# Side-chain requirements of a minibinder directed at Medicago truncatula PC4

The site considered here, on the transcriptional coactivator p15 (PC4) of Medicago truncatula, posed a mixed chemical problem. Its strands displayed aliphatic and aromatic side chains close to a stretch rich in aspartate and glutamate, so a binder had to cover nonpolar surface while accommodating charges that are costly to remove from water.

The target sequence, possibly a single domain of the protein, was: MSSNNYEYICPNHRLIRNLGGNGTMVTIQYSGVKLVSIRRFHWVKGERRPSKGISLTVQQWLNLKKNMDAIEKAYHERSAYSESDPDDEIVVCDLGSSKDGHKMVCVKSWKKQIRIDIRECYFEDGIRKNGRKGISLPMKRWIKLRSCIRQIDNAVDKELRKLRKLQKH

The starting design was a minibinder of 65 residues: MTERERREYKIRLLARQALLDILAAAAMGLSREERQRIVEVNQRKAEKYGGFSPEQLAELRRAAQ

Here is the predicted structure of the unmutated complex.
């Protein structure tokens, strides 16, 4: 039985959790398959529209969940130093390949604030380059994201069960 | 934090970043030559802070193979 317990936001997006006052939300995104979307939404002419962010396949969502402790450890490690250099990032993990490149999680300093950045990347001459698709979360929004893992899992439960069956044979 | 401690911290960060980049590049299907290029780029960056240890370099080179 399909339940539409999740609030309609705009075409192809249903709300799972609002992560803060700047319009950043976790949604179920429909684009032929269900995706876990973490992105900003803004009003354009009386309609809510998706803006910058990232969309995760269910497998990429599982990889993010698997690494949440490591991400927070990196956040606290970086935060323990009073000196912040924009170039001093901690690369935590790879969420997996996509048609547009790999999605990676990094902990970065930006304007004296430590951020968790989830972003597409690629390589050019041995240098990792950040793609334009991504989202940078302060710890307060990260905590809200982590607090709704069960809600996210429930929203993609059918897809999670399919993945578990394939990985077992 | 002393300047030596800061340099050591930056080297440790670069070594971790380089290893993850090599592994990500391998998962993306980049060639061995391209993965070795990642080692070279990060080794050069690390020289500004005193360079990778032999143990760190061995790990990175092993991962790039």
């Amino acid at each position: 039985m399909s339940s539409n317990n999740y609030e309609y936001i705009c075409p192809n997006h249903r709300l799972i959790r609002n992560l803060g006052g700047n319009g950043t939300m976790v949604t179920i995104q429909y684009s032929g398959v269900k995706l876990v979307s973490i992105r900003r939404f803004h009003w354009v002419k009386g309609e809510r529209r998706p803006s910058k962010g990232i969309s995760l396949t269910v497998q990429q969502w599982l990889n993010l969940k698997k690494n949440m402790d490591a991400i927070e450890k990196a956040y606290h490690e970086r935060s323990a130093y009073s000196e912040s250099d924009p170039d001093d990032e901690i690369v935590v993990c790879d969420l997996g390949s996509s048609k547009d490149g790999h999605k990676m999680v990094c902990v970065k300093s930006w304007k004296k604030q430590i951020r968790i950045d989830i972003r597409e990347c690629y390589f050019e001459d041995g240098i990792r380059k950040n793609g334009r698709k991504g989202i940078s979360l302060p710890m307060k929004r990260w905590i809200k994201l982590r607090s709704c893992i069960r809600q996210i899992d429930n929203a993609v439960d059918k897809e999670l069960r399919k993945l578990r069956k394939l990985q077992k044979h | 934090m002393t300047e030596r401690e800061r340099r050591e911290y930056k080297i440790r960060l670069l070594a971790r970043q380089a290893l993850l980049d090599i592994l990500a590049a391998a998962a993306m299907g980049l060639s061995r030559e391209e993965r070795q290029r990642i080692v070279e780029v990060n080794q050069r960056k690390a020289e500004k802070y005193g360079g990778f240890s032999p143990e760190q370099l061995a790990e990175l080179r092993r991962a790039a193979q």

Nothing was measured: structures were predicted, and changes in binding were read from the model's score for each interface.

Initially, the binder's first helix ran from target Y81 and E83, past I90 and V91, to F123 and R128, while its second helix lay against the target loop around G126. In each round a script made substitutions in the baseline, the best design so far, and these were discarded unless the variant was superior by the score.

Round 1. A25L enlarged a first-helix residue resting on target F123, and I38V shortened a second-helix residue touching F123 and G126. Predicted binding was essentially unchanged, and the baseline stood. L25 kept its contact with the ring, whereas V38 reached only G126. Either both changes were tolerated or their effects offset each other.

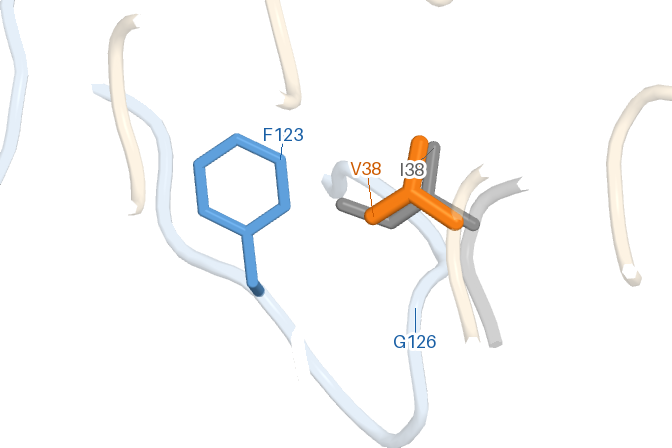
I38V beside target F123 and G126, with the old side chain in gray, the new one in orange and target residues in blue. The close-ups each come from a single predicted structure, whose polar contacts are dashed; some don't hold up in repeat predictions, and the text doesn't count them.

Round 2. D21N neutralized a first-helix aspartate that lay against target F123 and formed a salt bridge with R128, while A27G trimmed a residue grazing target D94 and H102. The variant was inferior by the score. N21 retained the packing without the salt bridge, and G27 remained peripheral. The lost charge pair was the likelier cause, although it was not tested alone.

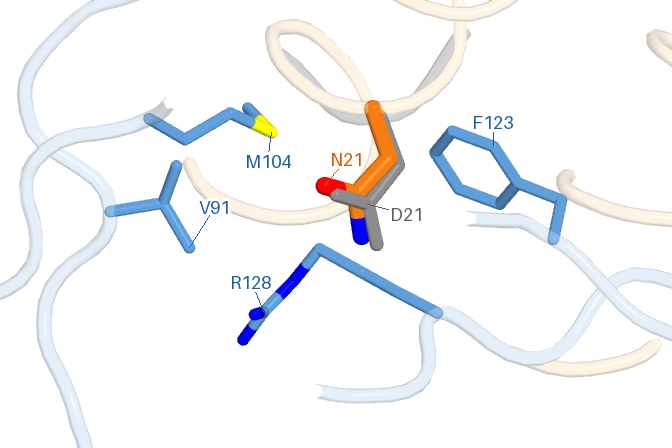
D21N with target V91, M104, F123 and R128.

Round 3. R12N altered a first-helix position with no stable target partner, A27H one at the edge of target D94 and H102, and L30K a loop residue covering F123. Together they were predicted to diminish binding. H27 settled against H102, but K30 scarcely reached F123, suggesting that the added contact could not make up for lost nonpolar cover on the ring.

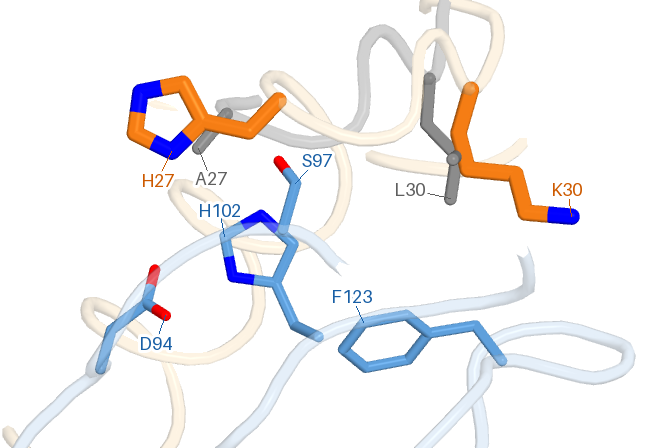
A27H and L30K near target D94, S97, H102 and F123.

Round 4. R6T replaced the first-helix arginine paired with target E83, and L30I reshaped the loop leucine on F123. By the score, this design was inferior. T6 touched target Y81 instead of E83, and I30 still met F123. Because the same salt bridge had vanished without penalty in round 1, its loss was at best a partial explanation.

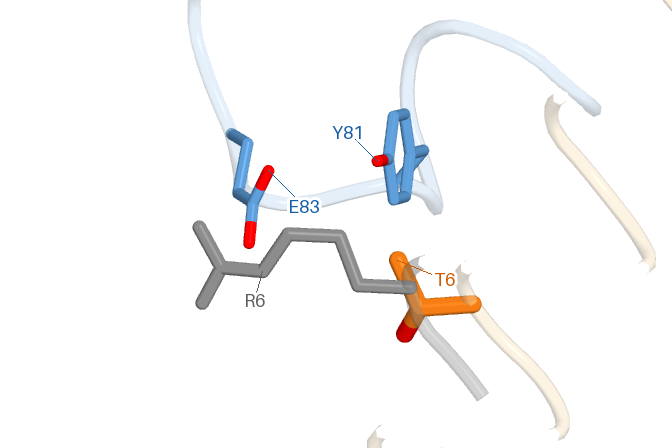
R6T alongside target Y81 and E83.

Round 5. R12L, at a position lacking a steady contact, accompanied I38S, at the isoleucine bridging target F123 and G126. The pair was predicted to diminish binding. S38 hydrogen-bonded to the G126 backbone but left F123, and binder V41 lost its contact with G126. A small polar group was probably a poor exchange for hydrocarbon packing here.

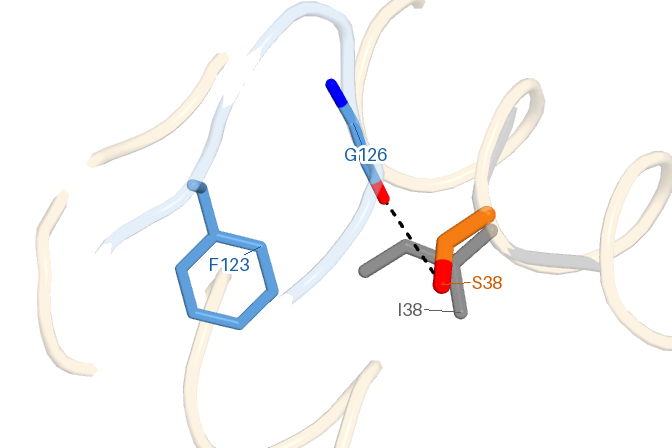
I38S next to target F123 and G126.

Round 6. L13I changed the branching of a first-helix residue on target I90, and A27S added a hydroxyl where alanine brushed D94 and H102. The score did not distinguish the variant from the baseline, which was retained. I13 still rested on I90 and S27 made only glancing contacts, consistent with two conservative changes.

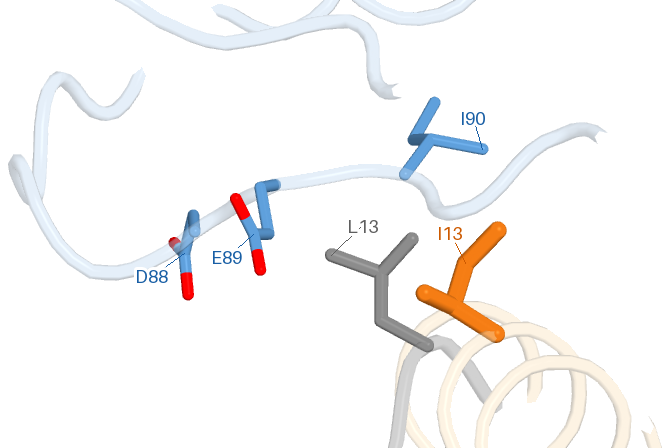
L13I with target D88, E89 and I90.

Round 7. L13F changed the partner of target I90, while R37Q and V41Y changed second-helix residues that touched target D125 and G126, and G126 and I127, respectively. The combination was predicted to diminish binding sharply. F13 stayed on I90, but Q37 nearly disengaged and Y41 kept only I127. A loosened fit around G126 was a plausible cause, though no single substitution could be blamed.

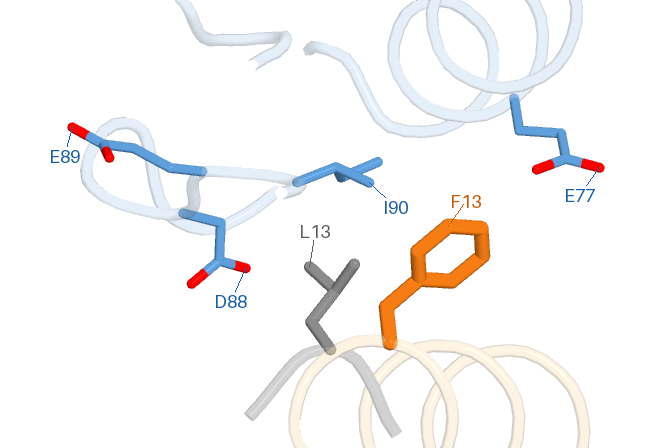
L13F among target E77, D88, E89 and I90.

Round 8. Y9R replaced the first-helix tyrosine on target Y81, A27G removed the methyl group skimming D94 and H102, and R37K exchanged the cation against D125 and G126. This variant was superior by the score and became the baseline. R9 and K37 kept their predecessors' partners, G27 grazed target S97, and binder M1 and R6 lost their contacts with Y81 and E83. The contacts did not explain the gain, although extra positive charge near the acidic stretch may have contributed.

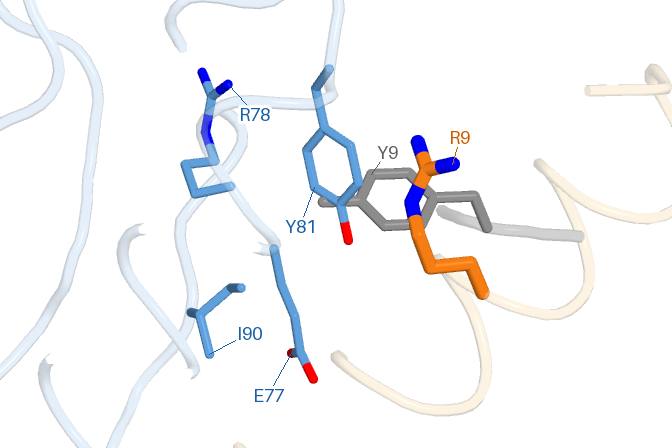
Y9R near target E77, R78, Y81 and I90.

Round 9. R9M removed the charge beside target Y81, and A24H enlarged a first-helix alanine tucked against H102 and F123. The result was far inferior by the score. M9 still touched Y81, while H24 hydrogen-bonded to target D94 and met M104 and F123. Binder Q17, however, lost its hydrogen bond to target R128. The bulkier histidine may have displaced the helix, but its effect could not be separated from that of R9M.

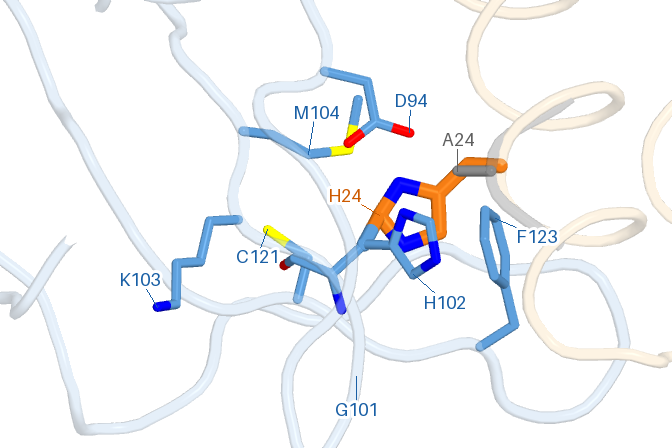
A24H surrounded by target D94, H102, M104, C121 and F123.

Round 10. E34Q neutralized a second-helix residue with no persistent contact, and I38L rearranged the side chain on target F123 and G126. These were predicted to diminish binding greatly. L38 kept both partners, yet binder Q17, K37 and V41 lost contacts with R128, D125 and G126, respectively. Side-chain shape at position 38 may therefore have influenced how the helices were seated.

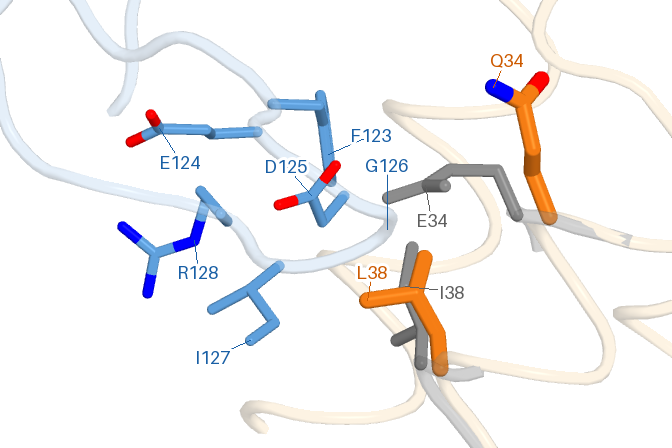
I38L and E34Q facing the target segment from F123 to R128.

Round 11. R9M, at the contact with target Y81, was now combined with I38Y, at the contact with F123 and G126. The score placed this design as inferior to the baseline. M9 remained on Y81, and Y38 added target I127 and a hydrogen bond to the E124 backbone. Meanwhile binder A25 and L30 left F123 and V41 left I127, so the tyrosine apparently gained contacts at its neighbors' expense.

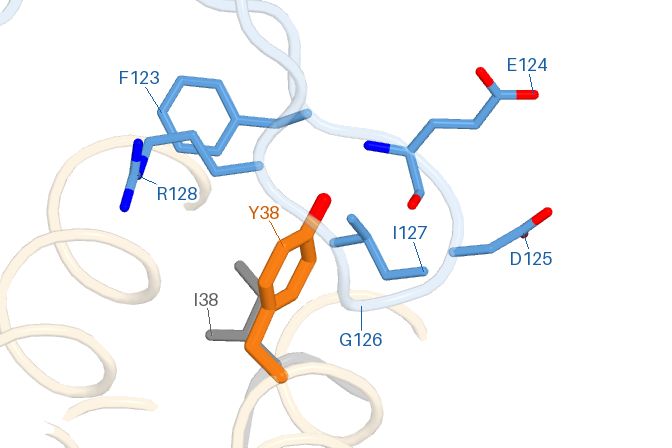
I38Y with target residues F123 through R128.

Round 12. L30P and I38V altered two residues bordering target F123, the second of which also touched G126. The variant was far inferior by the score. No reliable binding arrangement emerged, so new contacts could not be assigned. Since I38V had been tolerated in a different context in round 1, suspicion fell on proline, which may have distorted the loop between the binder's helices.

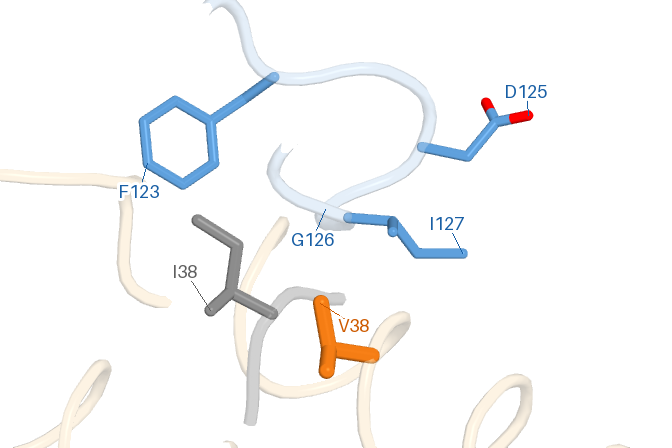
I38V shown with target F123, D125, G126 and I127.

Round 13. R9D reversed the charge next to target Y81, and L30I again modified the leucine on F123. Binding was predicted to diminish markedly. I30 held its contact, but D9 had no stable partner and binder Q17 lost its bond to target R128. A short carboxylate probably suited neither Y81 nor the acidic surroundings, although L30I, also present in round 4, may have shared responsibility.

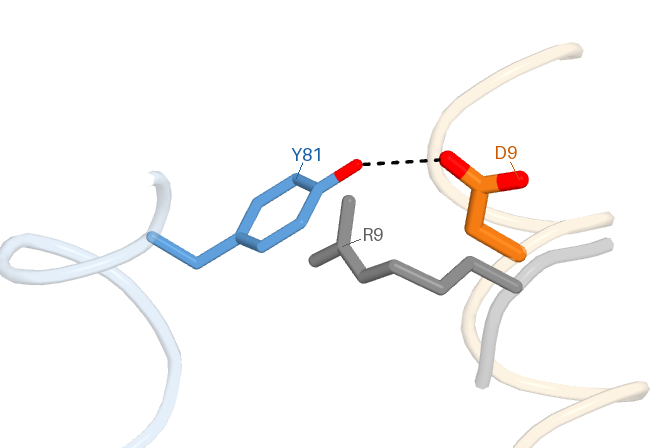
R9D and target Y81.

Round 14. L20E introduced an acid at the first-helix contact with target V91, and E34F put a ring at a previously unengaged position. The design proved inferior by the score. E20 stayed against V91, and F34 reached target F123 and G126, while binder L30 lost F123 and V41 lost I127. Both a charge against nonpolar surface and competition for F123 were credible costs.

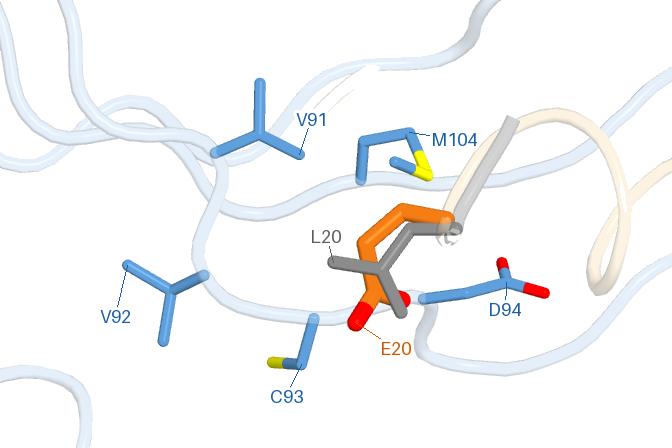
L20E opposite target V91, V92, C93, D94 and M104.

Round 15. L20F enlarged the leucine on target V91, while E34R reversed the charge of the unengaged glutamate. These substitutions were predicted to diminish binding. F20 extended to target C93 and R34 only skimmed F123, while the hydrogen bond from binder Q17 moved from R128 to the E89 backbone. That shift suggested that the larger ring disturbed the seating of the first helix.

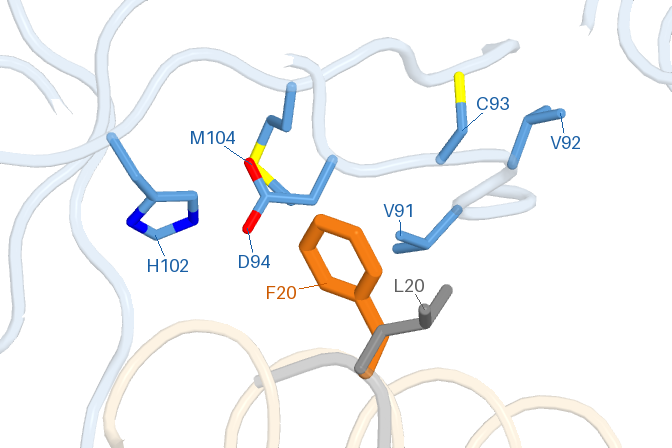
L20F with target V91 through D94, H102 and M104.

Round 16. D21A removed the carboxylate paired with target R128 beside F123, and V41I lengthened the valine on G126 and I127. By the score, the variant was greatly inferior. A21 touched only F123, I41 made marginal contacts, and binder A25, M28 and L30 all came away from the ring. Taken with round 2, this suggested that the salt bridge helped position the nonpolar cluster, though V41I may also have contributed.

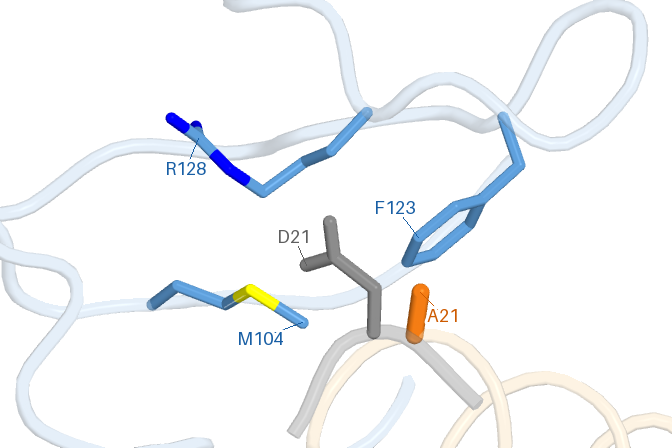
D21A beside target M104, F123 and R128.

Round 17. R16H, Q17N and M28S all fell in the first helix. R16 had hydrogen-bonded to the target V91 backbone, Q17 had touched V91 and bonded to R128, and M28 had covered G101, H102 and F123. The set was predicted to diminish binding. H16 preserved its bond and N17 bonded to the E89 and V91 backbones, but S28 merely grazed S97 and H102. The lost methionine packing and R128 bond plausibly outweighed the new backbone bonds.

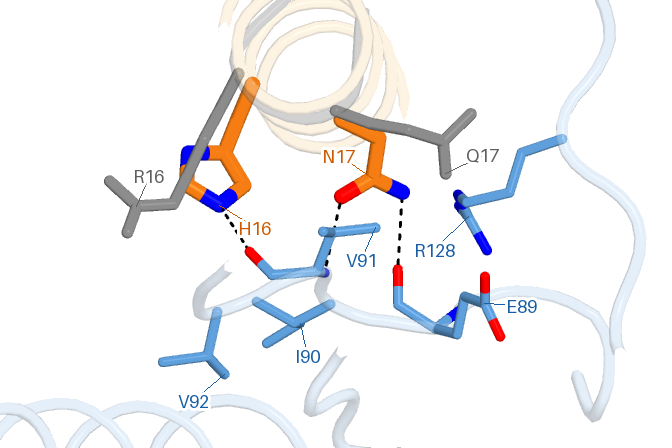
Q17N and R16H near target E89 through V92 and R128.

Round 18. Q17R replaced the glutamine contacting target V91 and R128, and K48R replaced a second-helix lysine with no steady partner. The pair was predicted to boost binding and was carried into the baseline. R17 kept V91 and hydrogen-bonded to the target P86 backbone, despite lying near the like charge of R128. R48 formed a salt bridge with target D87, binder Y49 packed against and hydrogen-bonded to that aspartate, and binder K10 paired with E83. Fuller engagement of the acidic stretch was the likely benefit, attributable to neither substitution alone.

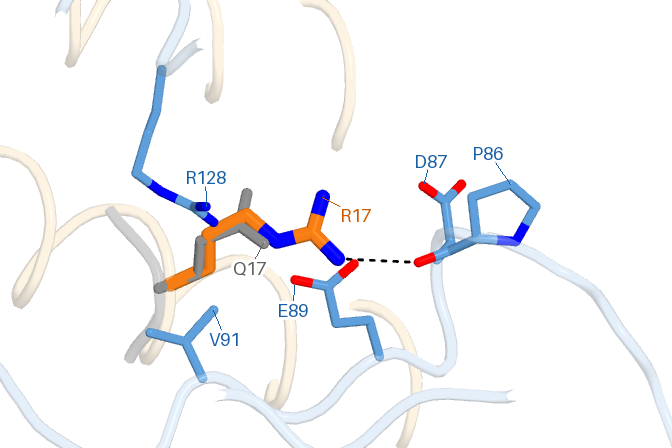
Q17R among target P86, D87, E89, V91 and R128.

Round 19. R16Q changed a residue now only brushing target I90 and V91, K37E reversed the charge against D125 and G126, and Y49F removed the hydroxyl from the tyrosine bonded to D87. The variant was inferior by the score. Q16 bonded to the V91 backbone, but E37 brought negative charge close to D125 and F49 hardly reached D87. Repulsion and the lost D87 bond probably outweighed the salt bridges gained elsewhere.

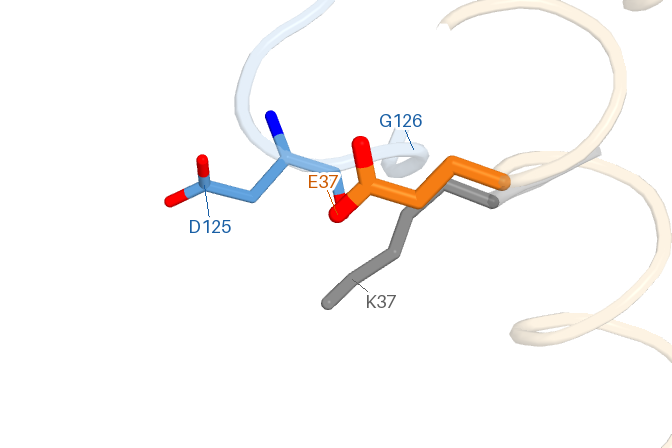
K37E next to target D125 and G126.

The best design was therefore that of round 18, which carried Y9R, Q17R, A27G, R37K and K48R. It was superior to the starting design by the score, and its interface was predicted with confidence.

Its sequence was: MTERERRERKIRLLARRALLDILAAAGMGLSREERQKIVEVNQRKAERYGGFSPEQLAELRRAAQ

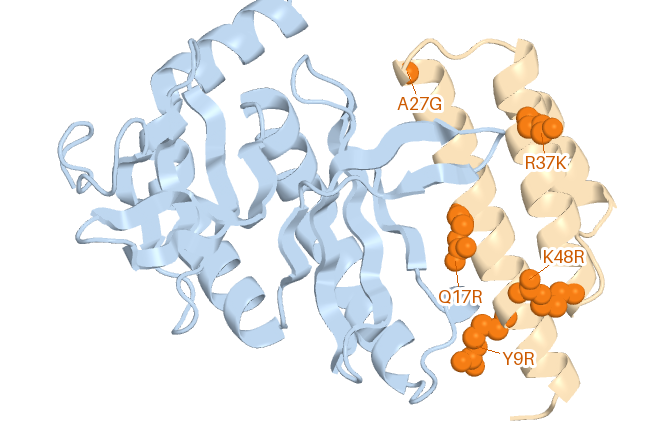
The final complex, with the target in pale blue, the binder in pale orange and side chains that differ from the start as orange spheres.

Because substitutions always came in groups, the preferences of individual positions remained inferences. The predictions favored a closely fitted nonpolar cluster around target F123, built from a small residue at binder position 24, alanine or possibly leucine at 25, methionine at 28, leucine at 30 and isoleucine at 38. Beside it they favored a carboxylate at 21 to pair with target R128. Moderately sized aliphatic residues at binder positions 13, 20 and 41 suited target I90, V91 and the G126–I127 segment, respectively.

Around this core, the predictions favored cations and hydrogen-bond donors. Binder R6, K10, R17, R48 and Y49 addressed the target stretch from E83 to D88, R9 lay on Y81, and K37 lay against D125. The changes to avoid, by the same predictions, were acids at binder positions 9, 20 or 37, loss of the charge at 21, proline or lysine at 30, small polar residues at 28 or 38, and bulky rings at 20, 24, 38 or 41, where new contacts tended to come at the cost of existing ones.